# Maturing a Two-Helix Minibinder Against a CS Domain-Containing Protein

The target was a CS domain-containing protein, and the binder was a 66-residue minibinder built from two helices. Mutations were made to the binder alone, and each new design was compared with the template, meaning the best design so far. Every structure and every verdict on binding here was computed, and none was measured in an experiment.

Target sequence: MAGNGGETEVYTWTQTLQQVTVVLKQAVAHKRDLKVTIRVNRLQVECGGRVLIDGELHRPIKPGDSLWYLEGSRLVIELEKANNMEWWSRVIVGDPEIDPTKCEPETSHLSDLDGETRQLVEKMMLQQRARLQAERSSSQQGGSCLKR

Starting design: QSRRIRILIQLFQQEKFKQQQRIERLEEQGDGEEVEALIEVIEETFEDFQEQMIELIEAVEEAEQQ

A model of the two together, with the target as the first chain:
């Protein structure tokens, strides 16, 4: 998965569950040429008086936790998602979409948790696995199996 | 959001992704009655897991607001 994102003619983008990162394809000579407006439901980018991005965001963001900066001549915009339990299919309403069911979450392990929280999650996962195995055995033997 | 909550959300989303992949693979095998029954089992089992995980995440969020 190359960043769980996509591209348009104007920008490329990637995402985690928490954040969308937008990178403008056009090189920017000076920061003063930019007007970047980040709102809960809207992103607008102007460079030298030209509007390069202007639209409604796919989902709400937290503007106070979002930012933009130049990395060399590249404009980078980091949008903090308001809902960090969903994948975006696009950045701007109307732009090309990806299939969010193909987005692969970052890998975490039970060992990253500690104490009671780890024990509770471990129990939940074991109960789920046991139930799936029991239901599969009662419906069919052989070829069907649970996969990771 | 705390690191613990982030890890819980990631673990939940990993299990959700696994469920989606299992269903997708079963749908590639066909649309017979046996395939539909297996998909229903996967969906029902995941609903129980989802309810438990969401409750845990909410409880941790409440505890950390203090």

In the starting model, both binder helices lay against the target. Helix 1 supplied a greasy stretch: the binder's Ile7, Leu8 and Leu11 packed on a target patch that included Asp112, Leu113 and Thr117, while Ile9 and Phe12 packed on the target's Met85. Further along, Gln14 and Phe17 met a target loop around Pro105. Helix 2 set Phe49, Met53 and Leu56 against target residues such as Leu120, Val121 and Met124. Two salt bridges joined the partners, binder Glu24 with target Lys102 and binder Asp48 with target Arg131.

## 1. Isoleucine 7 to leucine with glutamate 15 to tyrosine

Both mutations fell in helix 1. Ile7 packed on the target's Asp112 and Leu113. Glu15 packed on the target's Met125 and hydrogen-bonded to its Gln128.

On the matter of this pair, predicted binding suffered badly, and the template stayed as it was. Leu7 kept both of the old contacts, and Tyr15 still packed on Met125 but lost the hydrogen bond to Gln128. Those changes look small beside so large a drop. The bulk of the tyrosine may have been hard to fit, but the pair cannot say which mutation did the harm.

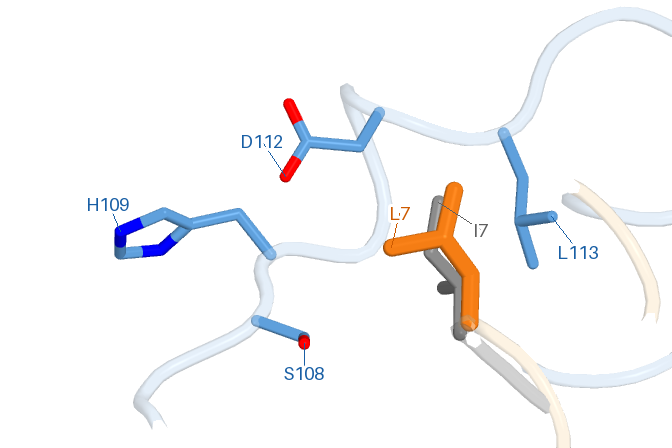
Isoleucine 7 to leucine, with the old side chain in gray, the new one in orange and the target's Ser108, His109, Asp112 and Leu113 in blue. Throughout, dashed lines are the polar contacts of just the one model drawn; a bond that most other predictions lack is treated as absent in the text.

## 2. Valine 41 to isoleucine with leucine 56 to histidine

Both residues sat in helix 2. Val41 packed on the target's Glu135, and Leu56 packed on the target's Leu120 and Met124.

The double variant was predicted to lose a great deal of affinity for the target, so the template was kept. The model did not settle on a trustworthy placement, which left no new contacts to read. Histidine is more polar than leucine and probably suited the greasy Leu120 and Met124 less well, though the isoleucine was never tested apart from it.

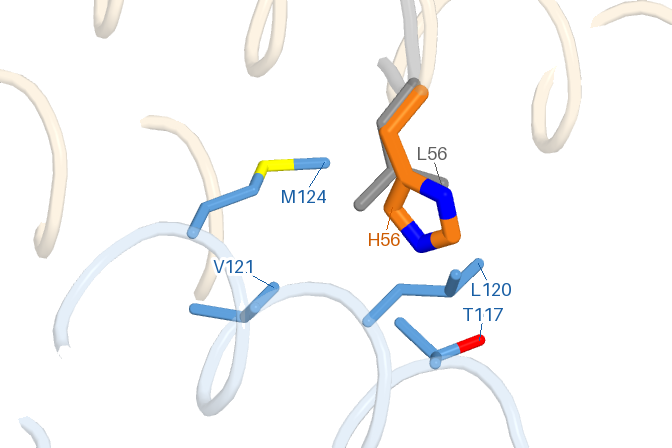
Leucine 56 to histidine, laid onto the earlier design's pose, beside the target's Thr117, Leu120, Val121 and Met124.

## 3. Glutamate 44 to aspartate

Glu44, in helix 2, made only slight contact with the target's Arg131.

The Asp44 variant probably bound about as strongly as the template, by the model's estimate, and was not carried forward. Asp44 grazed Arg131 just as its predecessor had. The mutation kept the negative charge and shortened the side chain, so little at the interface was likely to change.

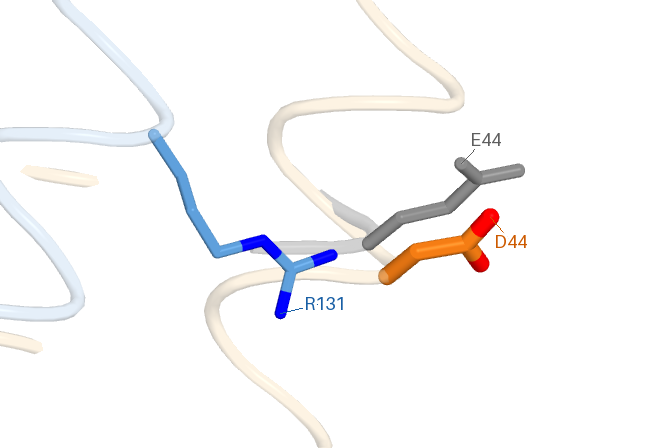
Glutamate 44 to aspartate, near the target's Arg131.

## 4. Glutamate 34 to leucine

Glu34, near the start of helix 2, lay at the margin of the interface, with no more than a light touch on the target's Gln140.

Introducing leucine here kept the binder's predicted affinity for the target about level, and the template did not change. Leu34 lightly touched the target's Ser139 instead. Swapping a charged side chain for a greasy one probably mattered little where there was so little contact to gain or lose.

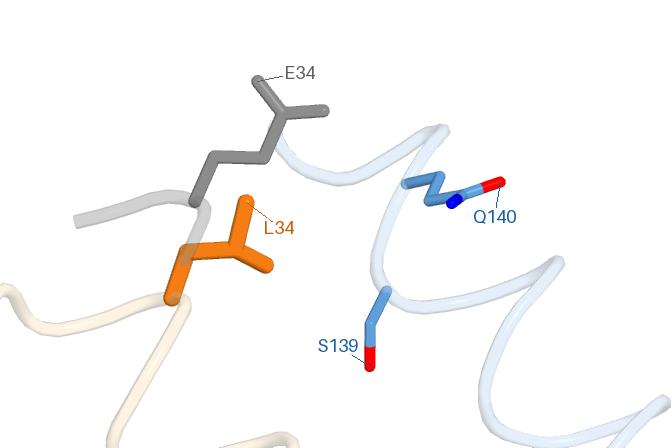
Glutamate 34 to leucine, near the target's Ser139 and Gln140.

## 5. Leucine 8 to glutamine with aspartate 48 to tryptophan

Leu8, in helix 1, packed on the target's Leu113 and Thr117. Asp48, in helix 2, formed a salt bridge with the target's Arg131.

Per the model, this pair probably lowered affinity for the target by a wide margin, and the template stood. No dependable arrangement of the two partners emerged, so the new contacts are unknown. One candidate cause is the polar glutamine replacing a greasy leucine beside Leu113; another is the loss of the charge at 48. This design could not separate them.

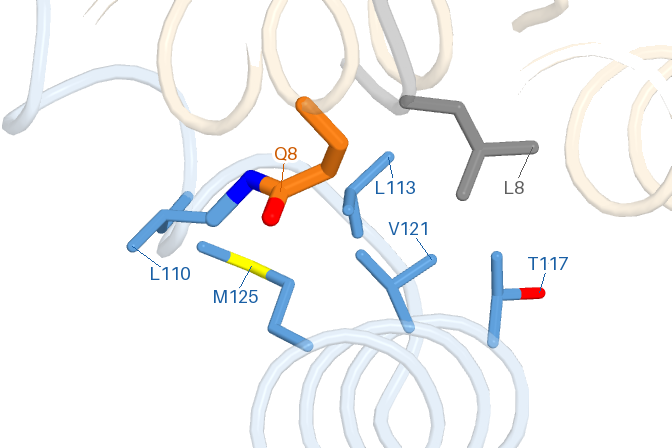
Leucine 8 to glutamine, among the target's Leu110, Leu113, Thr117, Val121 and Met125.

## 6. Phenylalanine 17 to tyrosine with threonine 45 to tyrosine

Phe17, in helix 1, packed on the target's Cys103, Glu104 and Pro105. Thr45, in helix 2, packed on the target's Gln128 and Leu132.

On the matter of these two tyrosines, predicted binding again suffered heavily, and neither was carried forward. The model gave no reliable pose for the variant. Tyrosine differs from phenylalanine by one hydroxyl but is far larger than threonine, so crowding at 45 is the likelier problem, though this remains a guess.

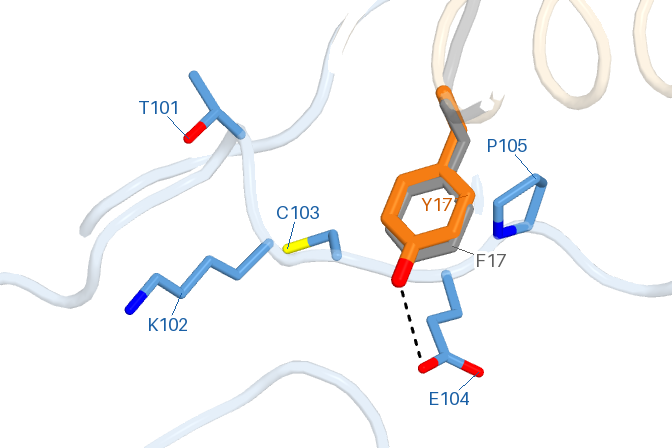
Phenylalanine 17 to tyrosine, beside the target's Thr101, Lys102, Cys103, Glu104 and Pro105.

## 7. Aspartate 48 to tryptophan

This design took one mutation from design 5 and tested it alone. In the template, Asp48 still held its salt bridge with the target's Arg131.

The Trp48 variant was predicted to keep roughly the affinity of the template, which remained in place. Trp48 packed on the target's Gln127, Gln128 and Arg131. Its broad aromatic surface may have made up for the lost salt bridge. The result also shifts suspicion for design 5 toward glutamine at position 8, unless the two mutations were harmful only together.

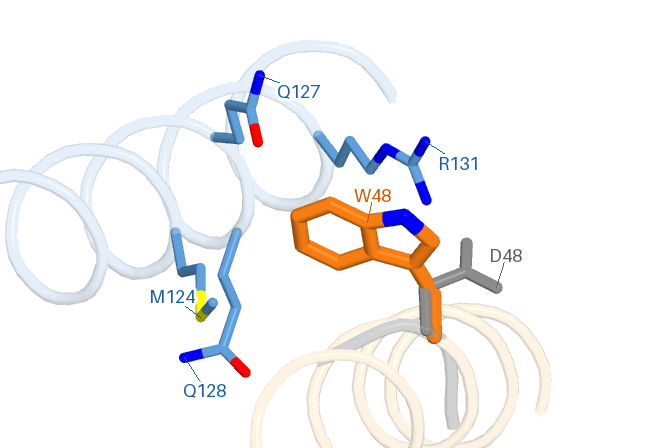
Aspartate 48 to tryptophan, among the target's Met124, Gln127, Gln128 and Arg131.

## 8. Phenylalanine 12 to methionine with glutamate 15 to glutamine

Both residues belonged to helix 1. Phe12 packed on the target's Met85, while Glu15 packed on Met125 and hydrogen-bonded to Gln128.

The double variant probably bound about as strongly as the template, according to the prediction, and was set aside. Met12 still packed on Met85, and Gln15 still packed on Met125, but the hydrogen bond to Gln128 was gone. Both swaps kept side chains of broadly similar size, which may be why the packing survived. Losing that hydrogen bond did not, by itself, appear costly.

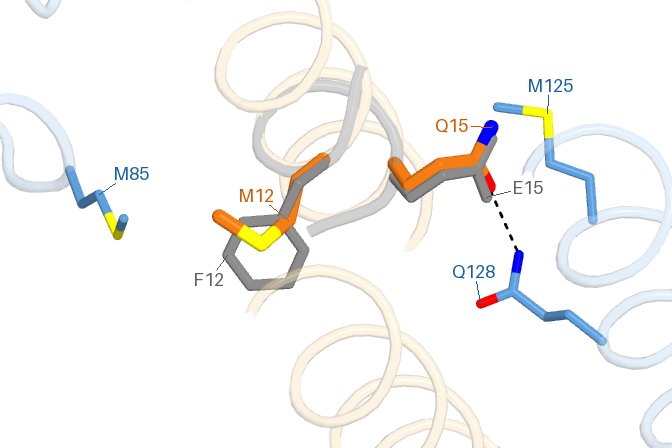
Phenylalanine 12 to methionine and glutamate 15 to glutamine, with the target's Met85, Met125 and Gln128.

## 9. Glutamine 14 to arginine

Gln14, in helix 1, packed on the target's Pro105, Thr107 and Ser108, and its side chain hydrogen-bonded to the backbone of Ser108.

Introducing arginine here sharply lowered the binder's predicted affinity for the target, and the template was retained. The variant had no well-defined predicted pose. Arginine is longer than glutamine and carries a positive charge, so it probably could not take over glutamine's closely packed place. With only one mutation made, the drop belongs to position 14.

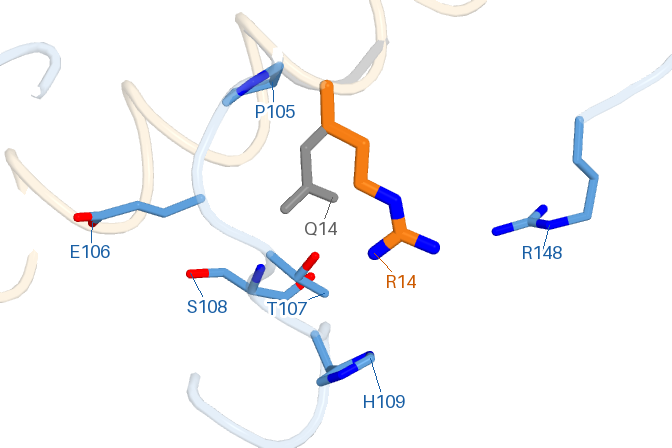
Glutamine 14 to arginine, laid onto the earlier design's pose, near the target's Pro105, Glu106, Thr107 and Ser108.

## 10. Glutamine 10 to asparagine with threonine 45 to valine

Gln10, in helix 1, hydrogen-bonded to the target's Glu106 and Ser108. Thr45, in helix 2, packed on the target's Gln128 and Leu132.

Per the model, this pair probably boosted affinity for the target, and it became the new template. Asn10 kept the hydrogen bond to Ser108 but not the one to Glu106. Val45 packed on Gln128 and Leu132 and added Arg131. Valine is close to threonine in size but greasier, which may suit Leu132; the credit still cannot be divided between the two mutations.

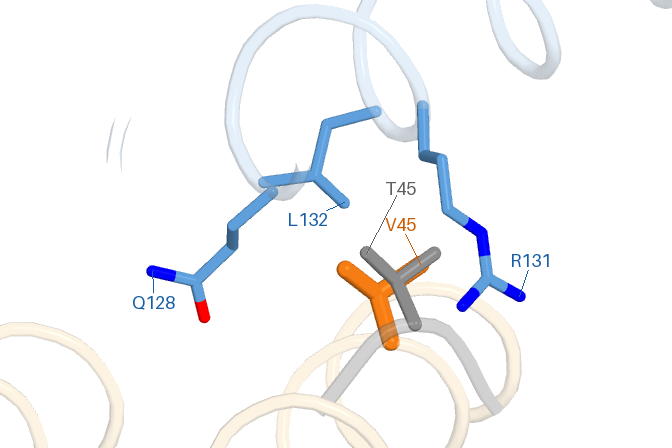
Threonine 45 to valine, beside the target's Gln128, Arg131 and Leu132.

## 11. Leucine 11 to phenylalanine

In the new template, Leu11 of helix 1 packed on the target's Ser108, His109, Leu110 and Leu113.

On the matter of leucine 11 to phenylalanine, predicted binding suffered, and the template was unchanged. Phe11 packed on Ser108, Leu110, Val121 and Met125, giving up His109 and Leu113. Elsewhere, binder residues Gln13 and Glu15 lost their hydrogen bonds to the target. The larger ring probably disturbed its surroundings, even though it was still greasy.

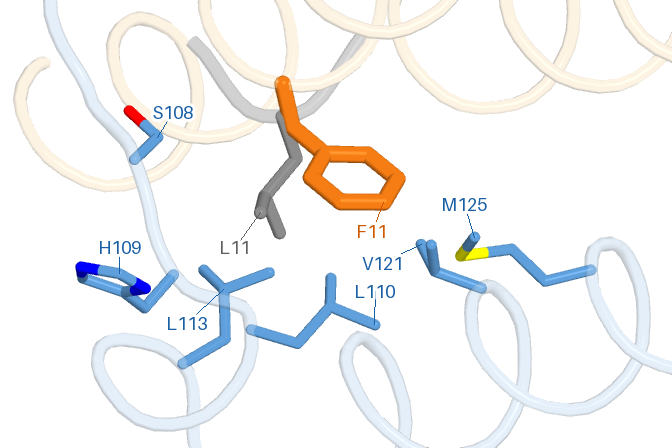
Leucine 11 to phenylalanine, among the target's Ser108, His109, Leu110, Leu113, Val121 and Met125.

## 12. Leucine 11 to lysine with valine 45 to tyrosine

Leu11 packed on the same four target residues as before. Val45, in helix 2, packed on the target's Gln128, Arg131 and Leu132.

The double variant was predicted to lose much of its affinity for the target, and the template held. The model could not place it with confidence. A charged lysine among greasy neighbors and a bulky tyrosine at 45 are both plausible causes. Tyrosine 45 had also been present in design 6, which had a similarly poor prediction, but it came with a partner both times.

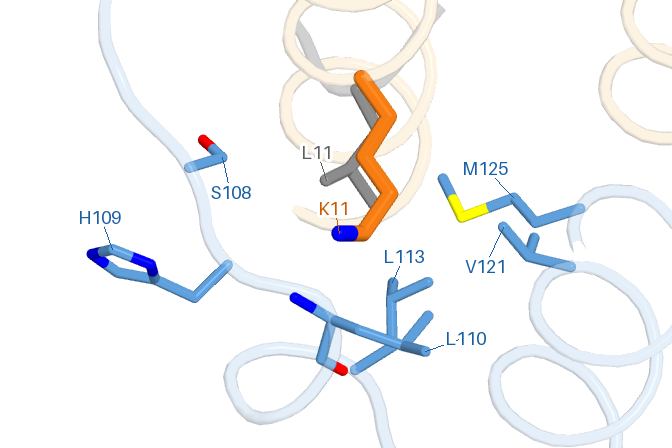
Leucine 11 to lysine, laid onto the earlier design's pose, near the target's Ser108, His109, Leu110 and Leu113.

## 13. Asparagine 10 to aspartate with leucine 11 to alanine

Asn10 hydrogen-bonded to the target's Ser108, and its neighbor Leu11 packed on Ser108, His109, Leu110 and Leu113.

This variant probably bound less strongly than the template, on the computed evidence, and was not adopted. Asp10 packed on Ser108 but brought a negative charge close to the target's Glu106. Ala11 made only faint contact with Ser108, Leu110 and Met125. New salt bridges from the binder's Arg3 and Arg4 to the target's Asp112 and Asp114 did not offset the loss. Alanine's small size and the like charges may both have contributed.

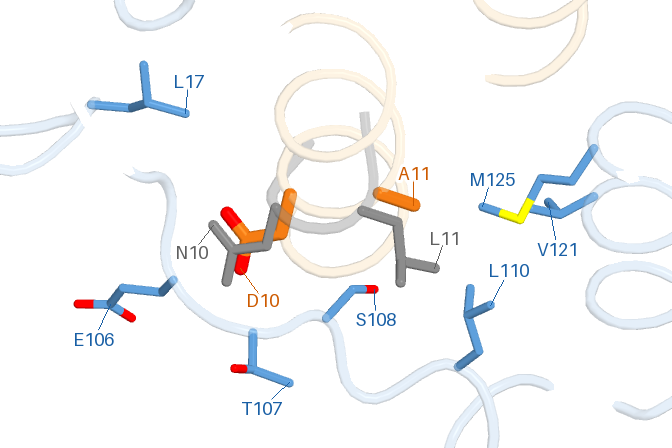
Asparagine 10 to aspartate and leucine 11 to alanine, near the target's Glu106, Ser108, Leu110 and Met125.

## 14. Isoleucine 7 to arginine with glutamate 15 to phenylalanine

Ile7 packed on the target's Asp112 and Leu113. Glu15 packed on Met125 and hydrogen-bonded to Gln128.

Introducing this pair greatly lowered the binder's predicted affinity for the target, so the template remained. Arg7 packed on Asp112 and hydrogen-bonded to its backbone, but lost Leu113. Phe15 packed on Val121 and Met125. A large aromatic at 15 was common to designs 1 and 14, whereas glutamine had been tolerated there, so bulk at 15 is a reasonable suspect. Position 7 also changed both times, which leaves the matter open.

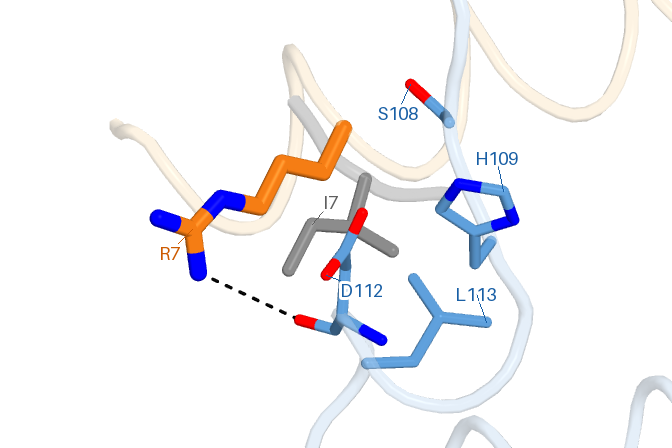
Isoleucine 7 to arginine, beside the target's Ser108, His109, Asp112 and Leu113.

## 15. Glutamine 13 to methionine

Gln13, in helix 1, packed on the target's Leu17 and Pro105, and its side chain hydrogen-bonded to the backbone of Met85.

Per the model, glutamine 13 to methionine probably raised affinity for the target, and this design became the template. Met13 kept its packing on Leu17 and Pro105 and now packed on Met85 too, in place of the hydrogen bond. A flexible, greasy side chain probably suits these largely nonpolar neighbors better than a polar one. Because the mutation was made alone, the gain can be assigned to it.

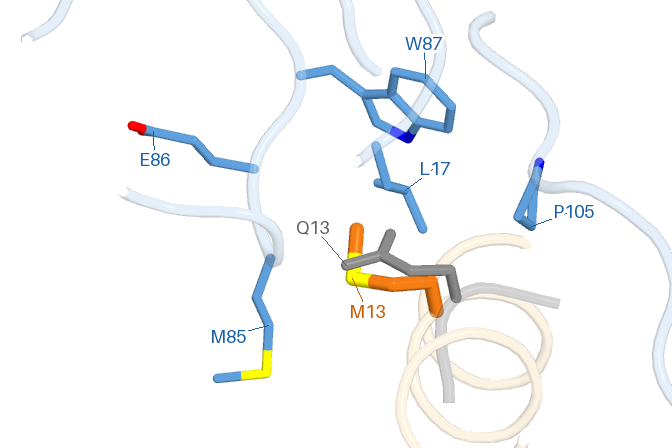
Glutamine 13 to methionine, among the target's Leu17, Met85, Glu86, Trp87 and Pro105.

## 16. Phenylalanine 46 to isoleucine

Phe46, in helix 2, made only marginal contact with the target's Gln128.

On the matter of phenylalanine 46 to isoleucine, predicted binding was essentially unaffected, and the template carried on. Ile46 had no lasting contact with the target. A few contacts shifted elsewhere: the binder's Leu11 and Glu15 no longer packed on Met125, while Asn10 gained packing on Glu106. Position 46 probably contributes little directly, whichever greasy side chain it holds.

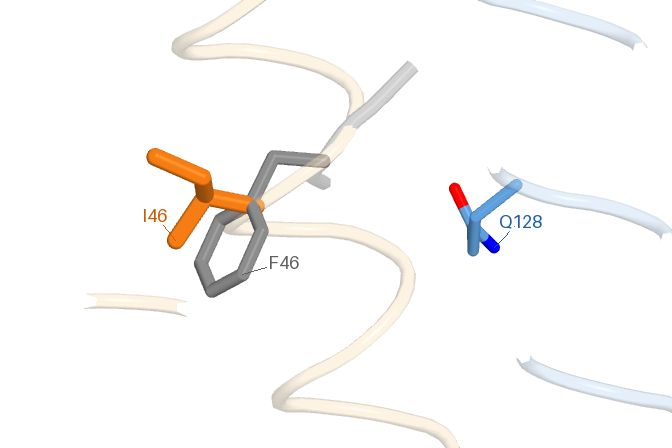
Phenylalanine 46 to isoleucine, near the target's Gln128.

## 17. Phenylalanine 17 to leucine with glutamate 44 to aspartate

Phe17, in helix 1, packed on the target's Lys102, Cys103, Glu104 and Pro105. Glu44, in helix 2, barely met Arg131.

The double variant was predicted to keep about the same affinity as the template, which was not replaced. Leu17 packed only on Glu104, and Asp44 stayed at the edge of Arg131. The binder's Arg6 gained a salt bridge with the target's Glu106, which may have helped to balance the packing lost at 17.

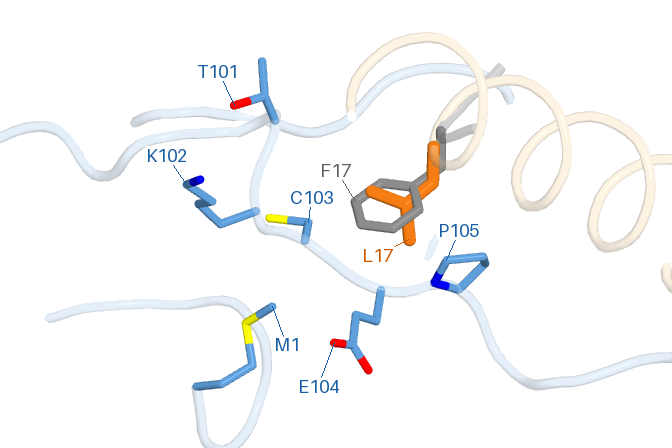
Phenylalanine 17 to leucine, beside the target's Thr101, Lys102, Cys103, Glu104 and Pro105.

## The best design and what this target wants

The best design overall was the one made in design 15. It carried asparagine 10, methionine 13 and valine 45, and its predicted affinity was far better than that of the starting design.

Final design: QSRRIRILINLFMQEKFKQQQRIERLEEQGDGEEVEALIEVIEEVFEDFQEQMIELIEAVEEAEQQ

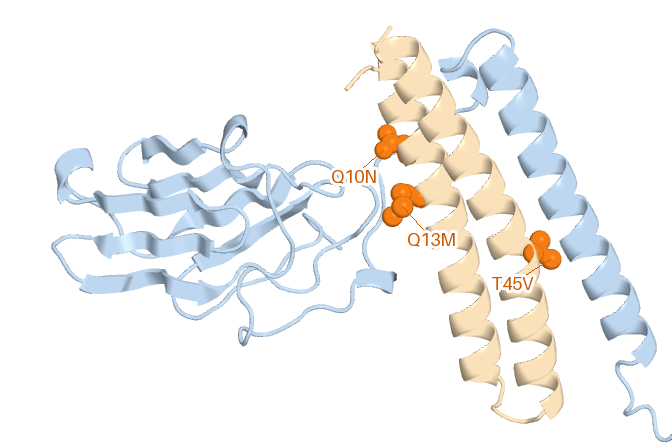
The whole final complex, with the target in pale blue, the binder in pale orange and the side chains that differ from the start as orange spheres.

The predictions favor a greasy helix 1 face of well-judged size. Leucine at 11 was the clearest case: phenylalanine alone did worse, as did alanine and lysine in company with other mutations. Position 13 favored methionine, against the target's Leu17, Met85 and Pro105. Position 14 favored glutamine, which packs closely and hydrogen-bonds to the backbone of Ser108, over a longer, charged arginine. Leucine at 8 looks worth keeping, though its replacement was tested only in a pair.

On helix 2, position 45 seems to want something compact and greasy such as valine, beside the target's Leu132. Leucine 56, facing Leu120 and Met124, is probably best left greasy. Both readings rest on paired mutations.

Other places were more forgiving. Position 48 accepted either a salt bridge or a broad aromatic, and positions 34, 44 and 46 had little effect. The predictions advise against large aromatics at 15 and 45, polar or charged groups in the greasy patches, and negative charge near the target's Glu106, with the caution that most of these warnings come from mutations made together.